# A minibinder against a Streptomyces DUF3515 protein

The target is a DUF3515 domain-containing protein from Streptomyces, and the sequence used here may represent a single domain of it.

Target sequence: MRVRYAVGAGALAVMVAASGWAWWARHDSDPRYGLRAAERASGPACTGLAGRWPGRLDGHRRERVDVTGAEAWGAGAVTARCGVTSPGPSADPCVSVNGVDWLLEQARSRQAGRKVLVSYGRSPAVEVTVSPGVRAVDTVLLDLSKAVAPMAQRSHCV

The binder is a 78-residue miniprotein.

Starting sequence: DEDYAAMRQFIFAKLRQYREVLQDLLSDDERELFNDFFDALERGFYRYDHDDAGYRRLYRLFRDFVSDNFGITVGAPQ

The two are predicted to dock like this:
């Protein structure tokens, strides 16, 4: 009796999981790089950014991903997602490169095992991740800053 | 006073935080230059006046070096 109910419960869990998987597939993701479209990826700021992504970052070639508002370079050595929620003030360090303020989210960086940087003061924000194998992260940010700079900015790091 | 000791600790904690960030962003040659600078700054800390003016000079020296040599400005989100 209980074995048959457990099997029936397992079948329902599989159908719910399959429905959730189909929902995830429709929501713009690429599991190769752990990328998912950000909440505001389809907005005009991110649509404009899509035409400005550099073809190369510190020698790493651009690789188009099937994720709205996202891009990858060098087999995922660098990833970018446009349309994330702008970070508020925090204790995390901010670096300004080529006129763009980047917030290094230290807790997320430790958890991800790679650097997580989010543009500060622009809405929506751009989230960048950088693999530990990238030697000149400042060069990557310099070029990404050129793409991000046209996005409206309302606050700055000081 | 005790307020200045606490402010000194806070200022160096921030400078060491920025040191860690910059070491992660810089190339090997840039990192070597920065480490030499930061070691000299830390060795010379006791030569600064331990008041608001002295701490502003220390911070300005750090920011100017980083900006002049690497084109990076360090700060805090507001």

The site on the target includes a strand running from C94 to V97, the preceding loop residue P93, and the strand residues L104 and K115. Beside these, a loop carrying R135 and A136 leads into a helix bearing V137, D138 and L141, while V158 ends the chain. The binder approaches with its first helix, the start of its second, and its C-terminal tail.

All structures and binding effects described here come from computational prediction, not from laboratory measurement. Each variant edits the binder and is compared with the reference, the best design so far, which begins as the starting sequence.

## The end of the first helix

Due to L25H, the predicted interaction is severely undermined. In the reference, binder L25 rests against target V95 and V137, and its backbone hydrogen-bonds to the backbone of target V137 and D138. With histidine, the model cannot place the binder reliably. A polar ring is probably a poor partner for two valines.

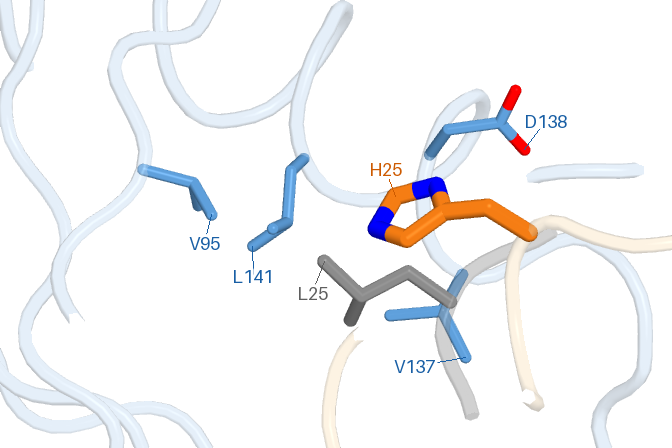
L25H beside target V95, V137, D138 and L141, with the old side chain in gray, the new one in orange and target residues in blue. Throughout, dashed lines are the polar contacts of just the one model drawn; the discussion ignores those that don't recur across predictions.

For L25Y, the takeaway is that predicted binding deteriorates sharply. Again no dependable arrangement emerges to replace leucine's contacts. Tyrosine offers plenty of nonpolar surface, so shape may matter as well as polarity: a long, flat ring could keep the binder's backbone from reaching its partners.

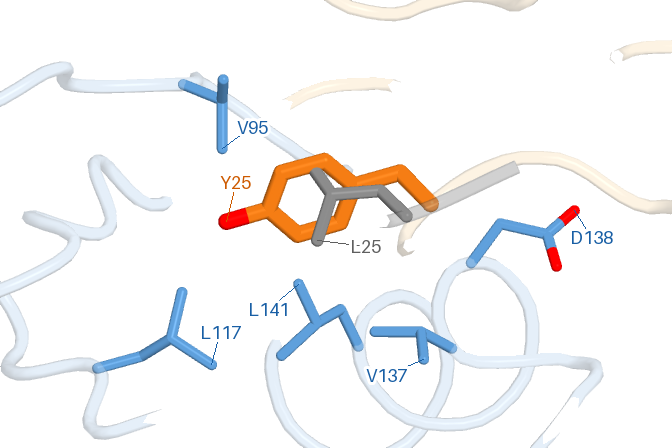
L25Y among target V95, L117, V137, D138 and L141.

## The tail and the face of the first helix

Swapped into the reference, P77L greatly boosts predicted binding. Binder P77 lies against target P89, S90, L103 and Y120, whereas the leucine has no consistent partner. The tail also gives up the backbone hydrogen bond from A76 to target V158, along with Q78's hydrogen bond to target Y120 and its close contact with V158.

Meanwhile, binder Y18 gains a hydrogen bond to the backbone of target C94 and settles against target V95. Releasing the tail may let the first helix seat better, which would make the benefit indirect. P77L is carried forward.

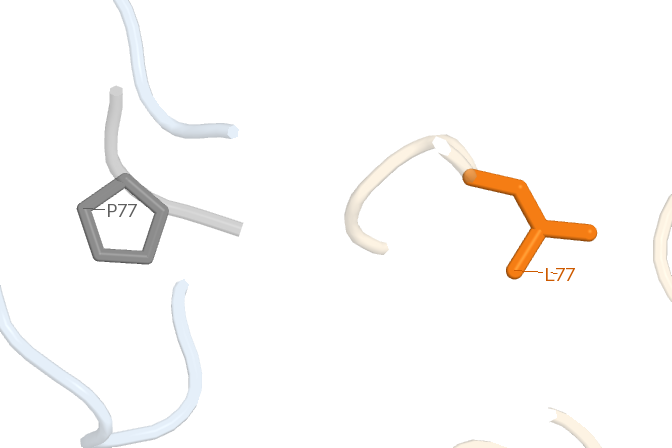
P77L, with the old binder laid onto the new pose and no target residue close enough to draw.

With E20I, the modelled interaction is badly weakened. Neither residue at this first-helix position makes steady contact with the target, although the salt bridge between binder D28 and target R135 disappears. The contacts do not readily explain so large a drop. The reference keeps E20.

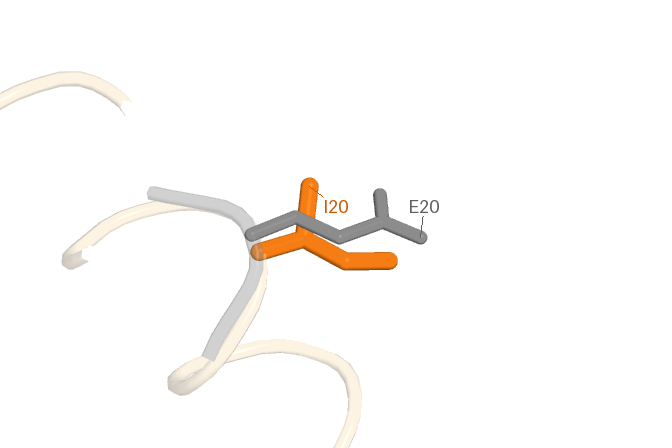
E20I, with no target residue near enough to be drawn.

For Y18F together with Q78H, predicted binding falls steeply. Binder Y18 touches target P93 and V95 and hydrogen-bonds to the C94 backbone, while phenylalanine, which lacks the hydroxyl, holds no lasting contact. Binder Q17 also leaves target P93.

In the tail, Q78 only grazes target V158, H78 instead meets target A91, and binder A76 regains its backbone bond to V158. Losing the hydroxyl is a plausible cause of the drop, but the paired edits prevent a firm assignment, and neither is kept.

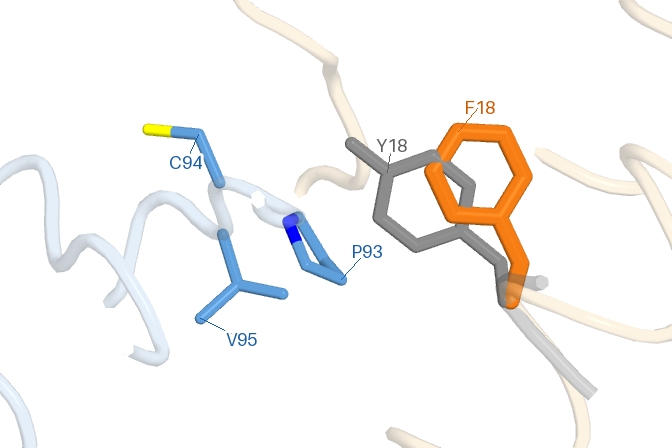
Y18F next to target P93, C94 and V95.

## The connecting loop and the strand edge

Introduced into the reference, S27P impairs predicted binding. Position 27 lies in the loop between the binder's first two helices, and both serine and proline touch target A136, so the contacts offer no explanation. Proline restricts the backbone and removes an amide hydrogen, which might disturb this turn. Serine stays.

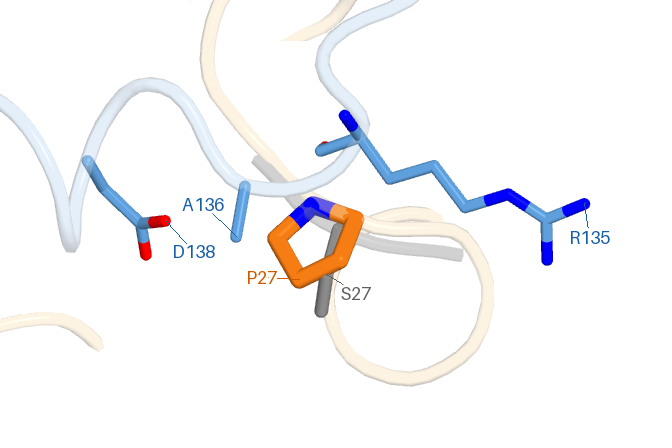
S27P near target R135, A136 and D138.

Due to T73K, the computed interaction is heavily undermined. Binder T73, in the tail, forms a backbone hydrogen bond with S96 on the target's strand. The lysine variant has no trustworthy placement. Threonine branches at its beta carbon and favors an extended backbone, so a flexible, charged lysine may support this pairing less well.

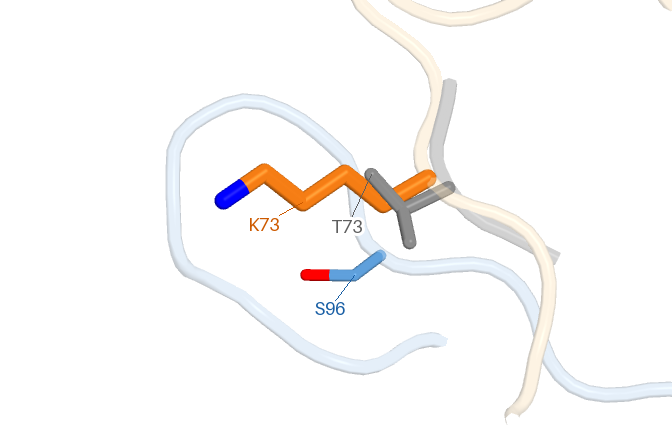
T73K alongside target S96.

## The first helix and the nearby charges

The takeaway for L25W is a large decline in predicted binding. Tryptophan keeps leucine's contacts with target V95 and V137 and reaches further, to target K115, L117 and L141. However, the backbone hydrogen bonds to target V137 and D138 vanish, and binder S27 loses target A136. The bulky ring seems to gain surface at the cost of backbone alignment, so touching more of the target need not help. Leucine remains.

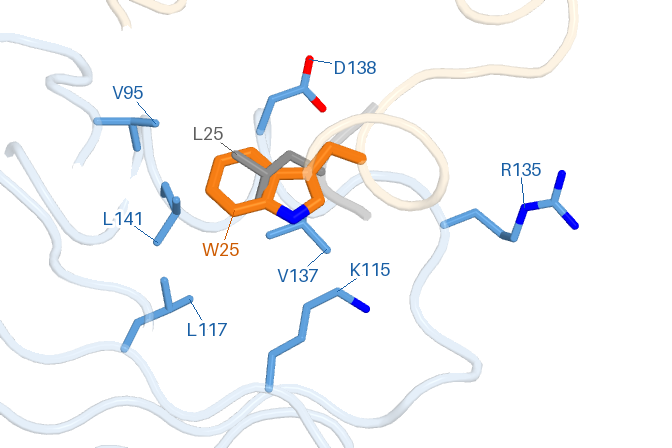
L25W surrounded by target V95, K115, L117, V137, D138 and L141.

Swapped in together, Q17W and E30K reduce predicted binding. Binder W17 retains glutamine's contact with target P93 and adds D92. In the second helix, K30 forms a salt bridge with target D138, where E30 places two negative charges close together. Binder L26 also comes against D138.

These changes look attractive, but binder Y18 loses its contact with target V95, which may outweigh them. The effects of the two edits cannot be separated, and both are dropped.

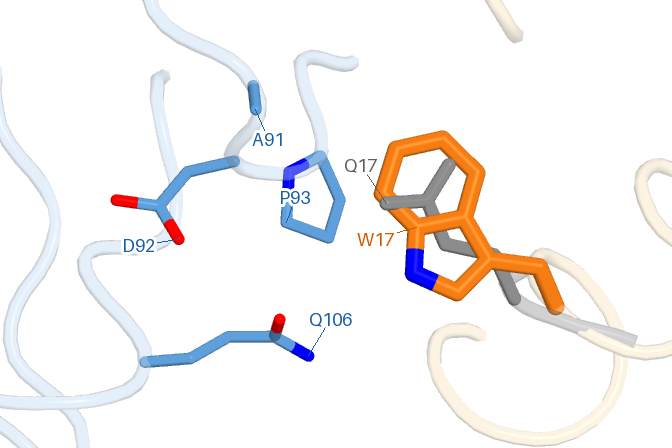
Q17W near target A91, D92, P93 and Q106.

## The tail along the target's strand

Due to V74L and G75P, the predicted interaction is reinforced. Binder V74 skims target C94 and V95, and leucine likewise only brushes V95. The clearer change is at position 75, where glycine hardly reaches target C94 and V158 but proline sits against both. Its ring supplies nonpolar surface and may steady the tail, though neither edit is tested alone.

Binder D28 loses its salt bridge to target R135 here too, suggesting that this bridge is dispensable and does not by itself explain the E20I result. Both edits join P77L in the reference.

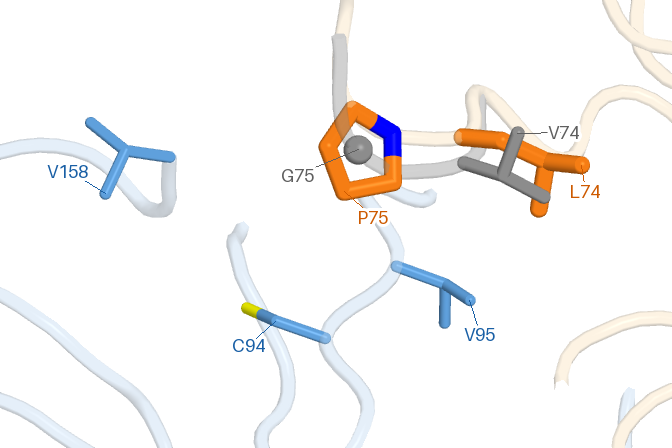
G75P and V74L beside target C94, V95 and V158.

For Y18I, predicted binding deteriorates drastically. Binder Y18 combines contact with target P93 and V95 with a hydrogen bond to the C94 backbone, and with isoleucine the binder's position becomes uncertain. Isoleucine and the earlier phenylalanine are both hydrophobic and both lack a hydroxyl, which suggests that nonpolar surface alone is insufficient here.

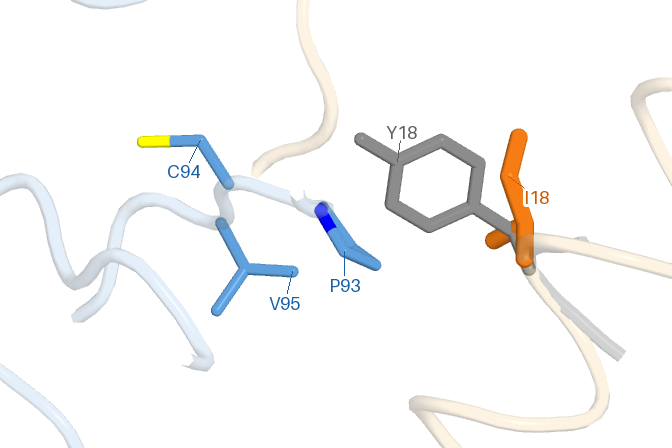
Y18I, laid onto the earlier design's pose, with target P93, C94 and V95.

Placed in the reference, T73V leaves predicted binding essentially unaltered. Valine preserves the backbone hydrogen bond to target S96. It shares threonine's branched shape without the hydroxyl, so, taken with T73K, the result suggests that shape matters more than the hydroxyl at this position. With no clear gain, T73 stays.

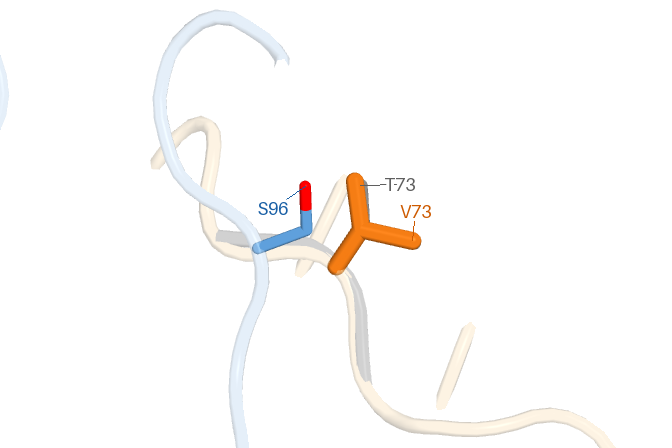
T73V alongside target S96.

## The hydrophobic patch and its borders

With V21M and S27P combined, the modelled interaction is about as strong as before. Binder V21, in the first helix, contacts target P93 and L104, and the longer methionine adds V95. Binder P27 touches target R135 and A136, just as serine does. Elsewhere, binder L26 meets target D138 as binder I72 leaves it, and binder L74 and P75 come against target V95 and C157, respectively.

Since S27P alone is unfavorable in an earlier reference, methionine may be offsetting a cost, but the tail edits could also have changed that cost. Neither edit is adopted.

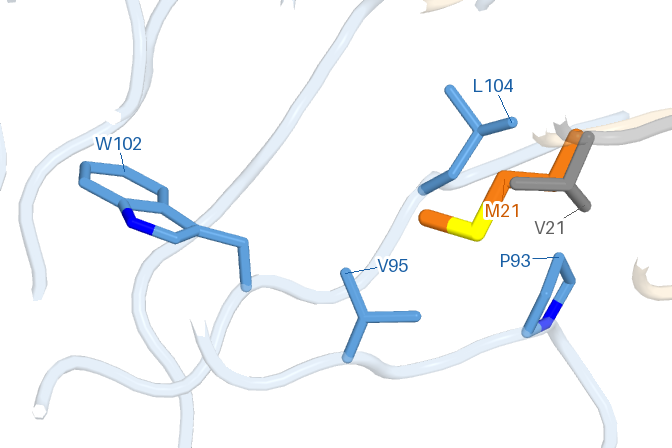
V21M among target P93, V95, W102 and L104.

The takeaway for V21I with P75L is that predicted binding drops greatly. In the reference, binder V21 meets target P93 and L104, and binder P75 meets target C94 and V158. The variant yields no reliable complex. Isoleucine may fit less easily than flexible methionine, or leucine may free a tail that proline holds in place, and either or both could be responsible.

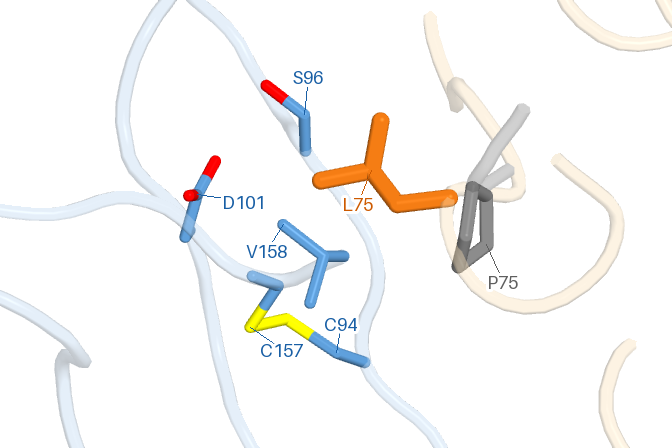
P75L near target C94, S96, D101, C157 and V158.

## Around the start of the target's helix

Swapped into the reference, L25Y and E30Q strongly impair predicted binding. Binder L25 here touches target V137 and keeps its backbone bonds to V137 and D138, while binder E30 still sits near the like charge of D138. Glutamine would remove that repulsion, yet no convincing placement appears. The earlier result for L25Y alone makes tyrosine the likelier cause and leaves the value of E30Q unknown.

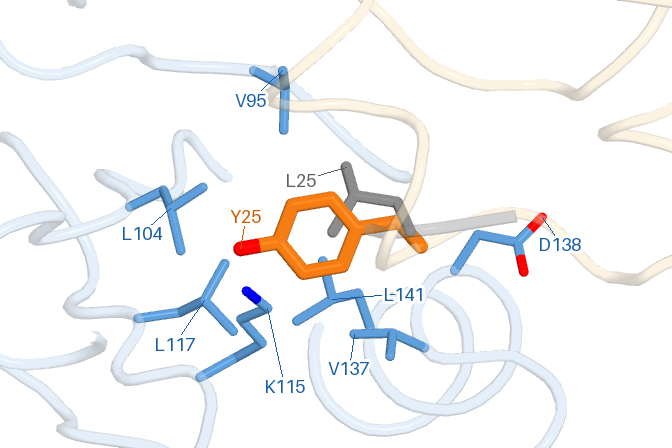
L25Y, laid onto the earlier design's pose, with target V95, L104, K115, L117, V137, D138 and L141.

Due to L25I and L74Y, the predicted interaction is deeply undermined. The model cannot settle on a complex, so nothing dependable replaces binder L25's hold on target V137 and D138 or binder L74's light touch on target V95. Isoleucine is leucine's size but branches nearer the backbone, which could upset the hydrogen bonds there. The bulky tyrosine in the tail could equally be at fault.

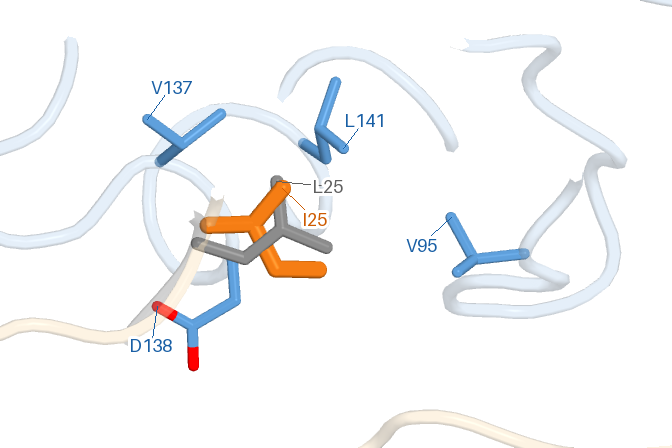
L25I beside target V95, V137, D138 and L141.

For L26K, computed binding deteriorates severely. Binder L26, in the connecting loop, makes only glancing contact with target R135 and D138, and the lysine variant cannot be positioned with confidence. Such light contacts explain little. Lysine might be repelled by R135, or leucine might help shape the loop next to binder L25. The reference is unchanged.

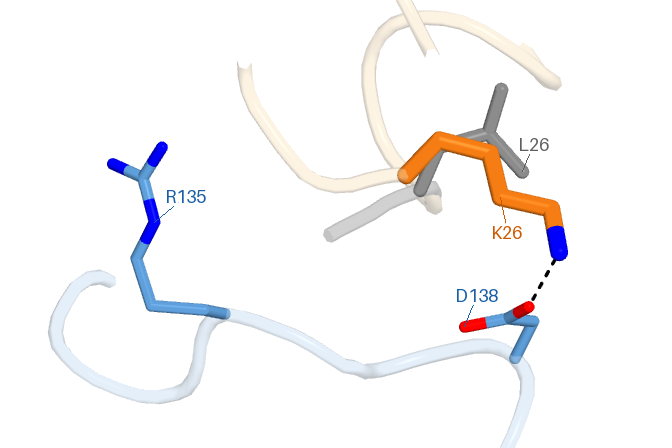
L26K near target R135 and D138.

## The whole interface

The best design overall carries V74L, G75P and P77L. It is predicted to bind far better than the starting design, and its interface is modelled with confidence.

Final sequence: DEDYAAMRQFIFAKLRQYREVLQDLLSDDERELFNDFFDALERGFYRYDHDDAGYRRLYRLFRDFVSDNFGITLPALQ

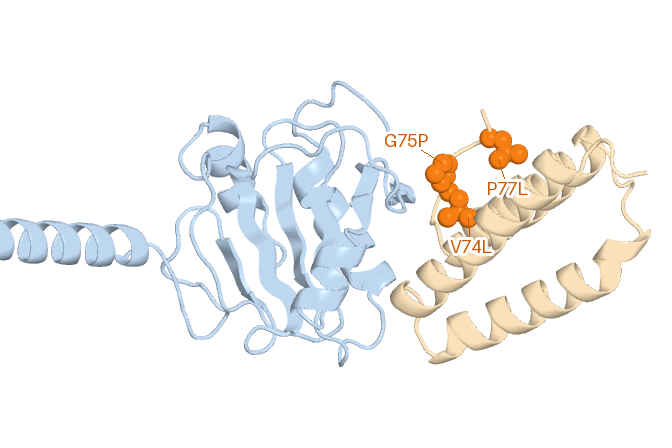
The final complex, with the target in pale blue, the binder in pale orange and the side chains that differ from the start as orange spheres.

## What this target asks of a binder

The predictions favor nonpolar contact around target P93, V95 and V137, combined with hydrogen bonds to the target's backbone. At binder position 25 they favor leucine, which meets target V137 while its backbone bonds to V137 and D138. At position 18 they favor tyrosine, covering target P93 and V95 and bonding to C94. Valine suits binder position 21, against target P93 and L104, and methionine may be tolerated. Binder Q17, D24 and S27 complete the rim at target P93, K115 and R135–A136, respectively, with D24 forming a salt bridge.

In the binder's tail, the models favor I72 against target V95 and D138, and a small beta-branched residue at 73 for backbone pairing with target S96. They also favor L74 with P75, the proline resting on target C94 and V158. Leucine is preferred to proline at 77, even though it makes no steady contact.

The predictions argue against aromatic rings at binder position 25, losing the tyrosine at 18, lysine at 26 or 73, isoleucine at 20 and proline on its own at 27. Extra contacts and salt bridges appear worth pursuing only when binder Y18 and the backbone hydrogen bonds stay in place.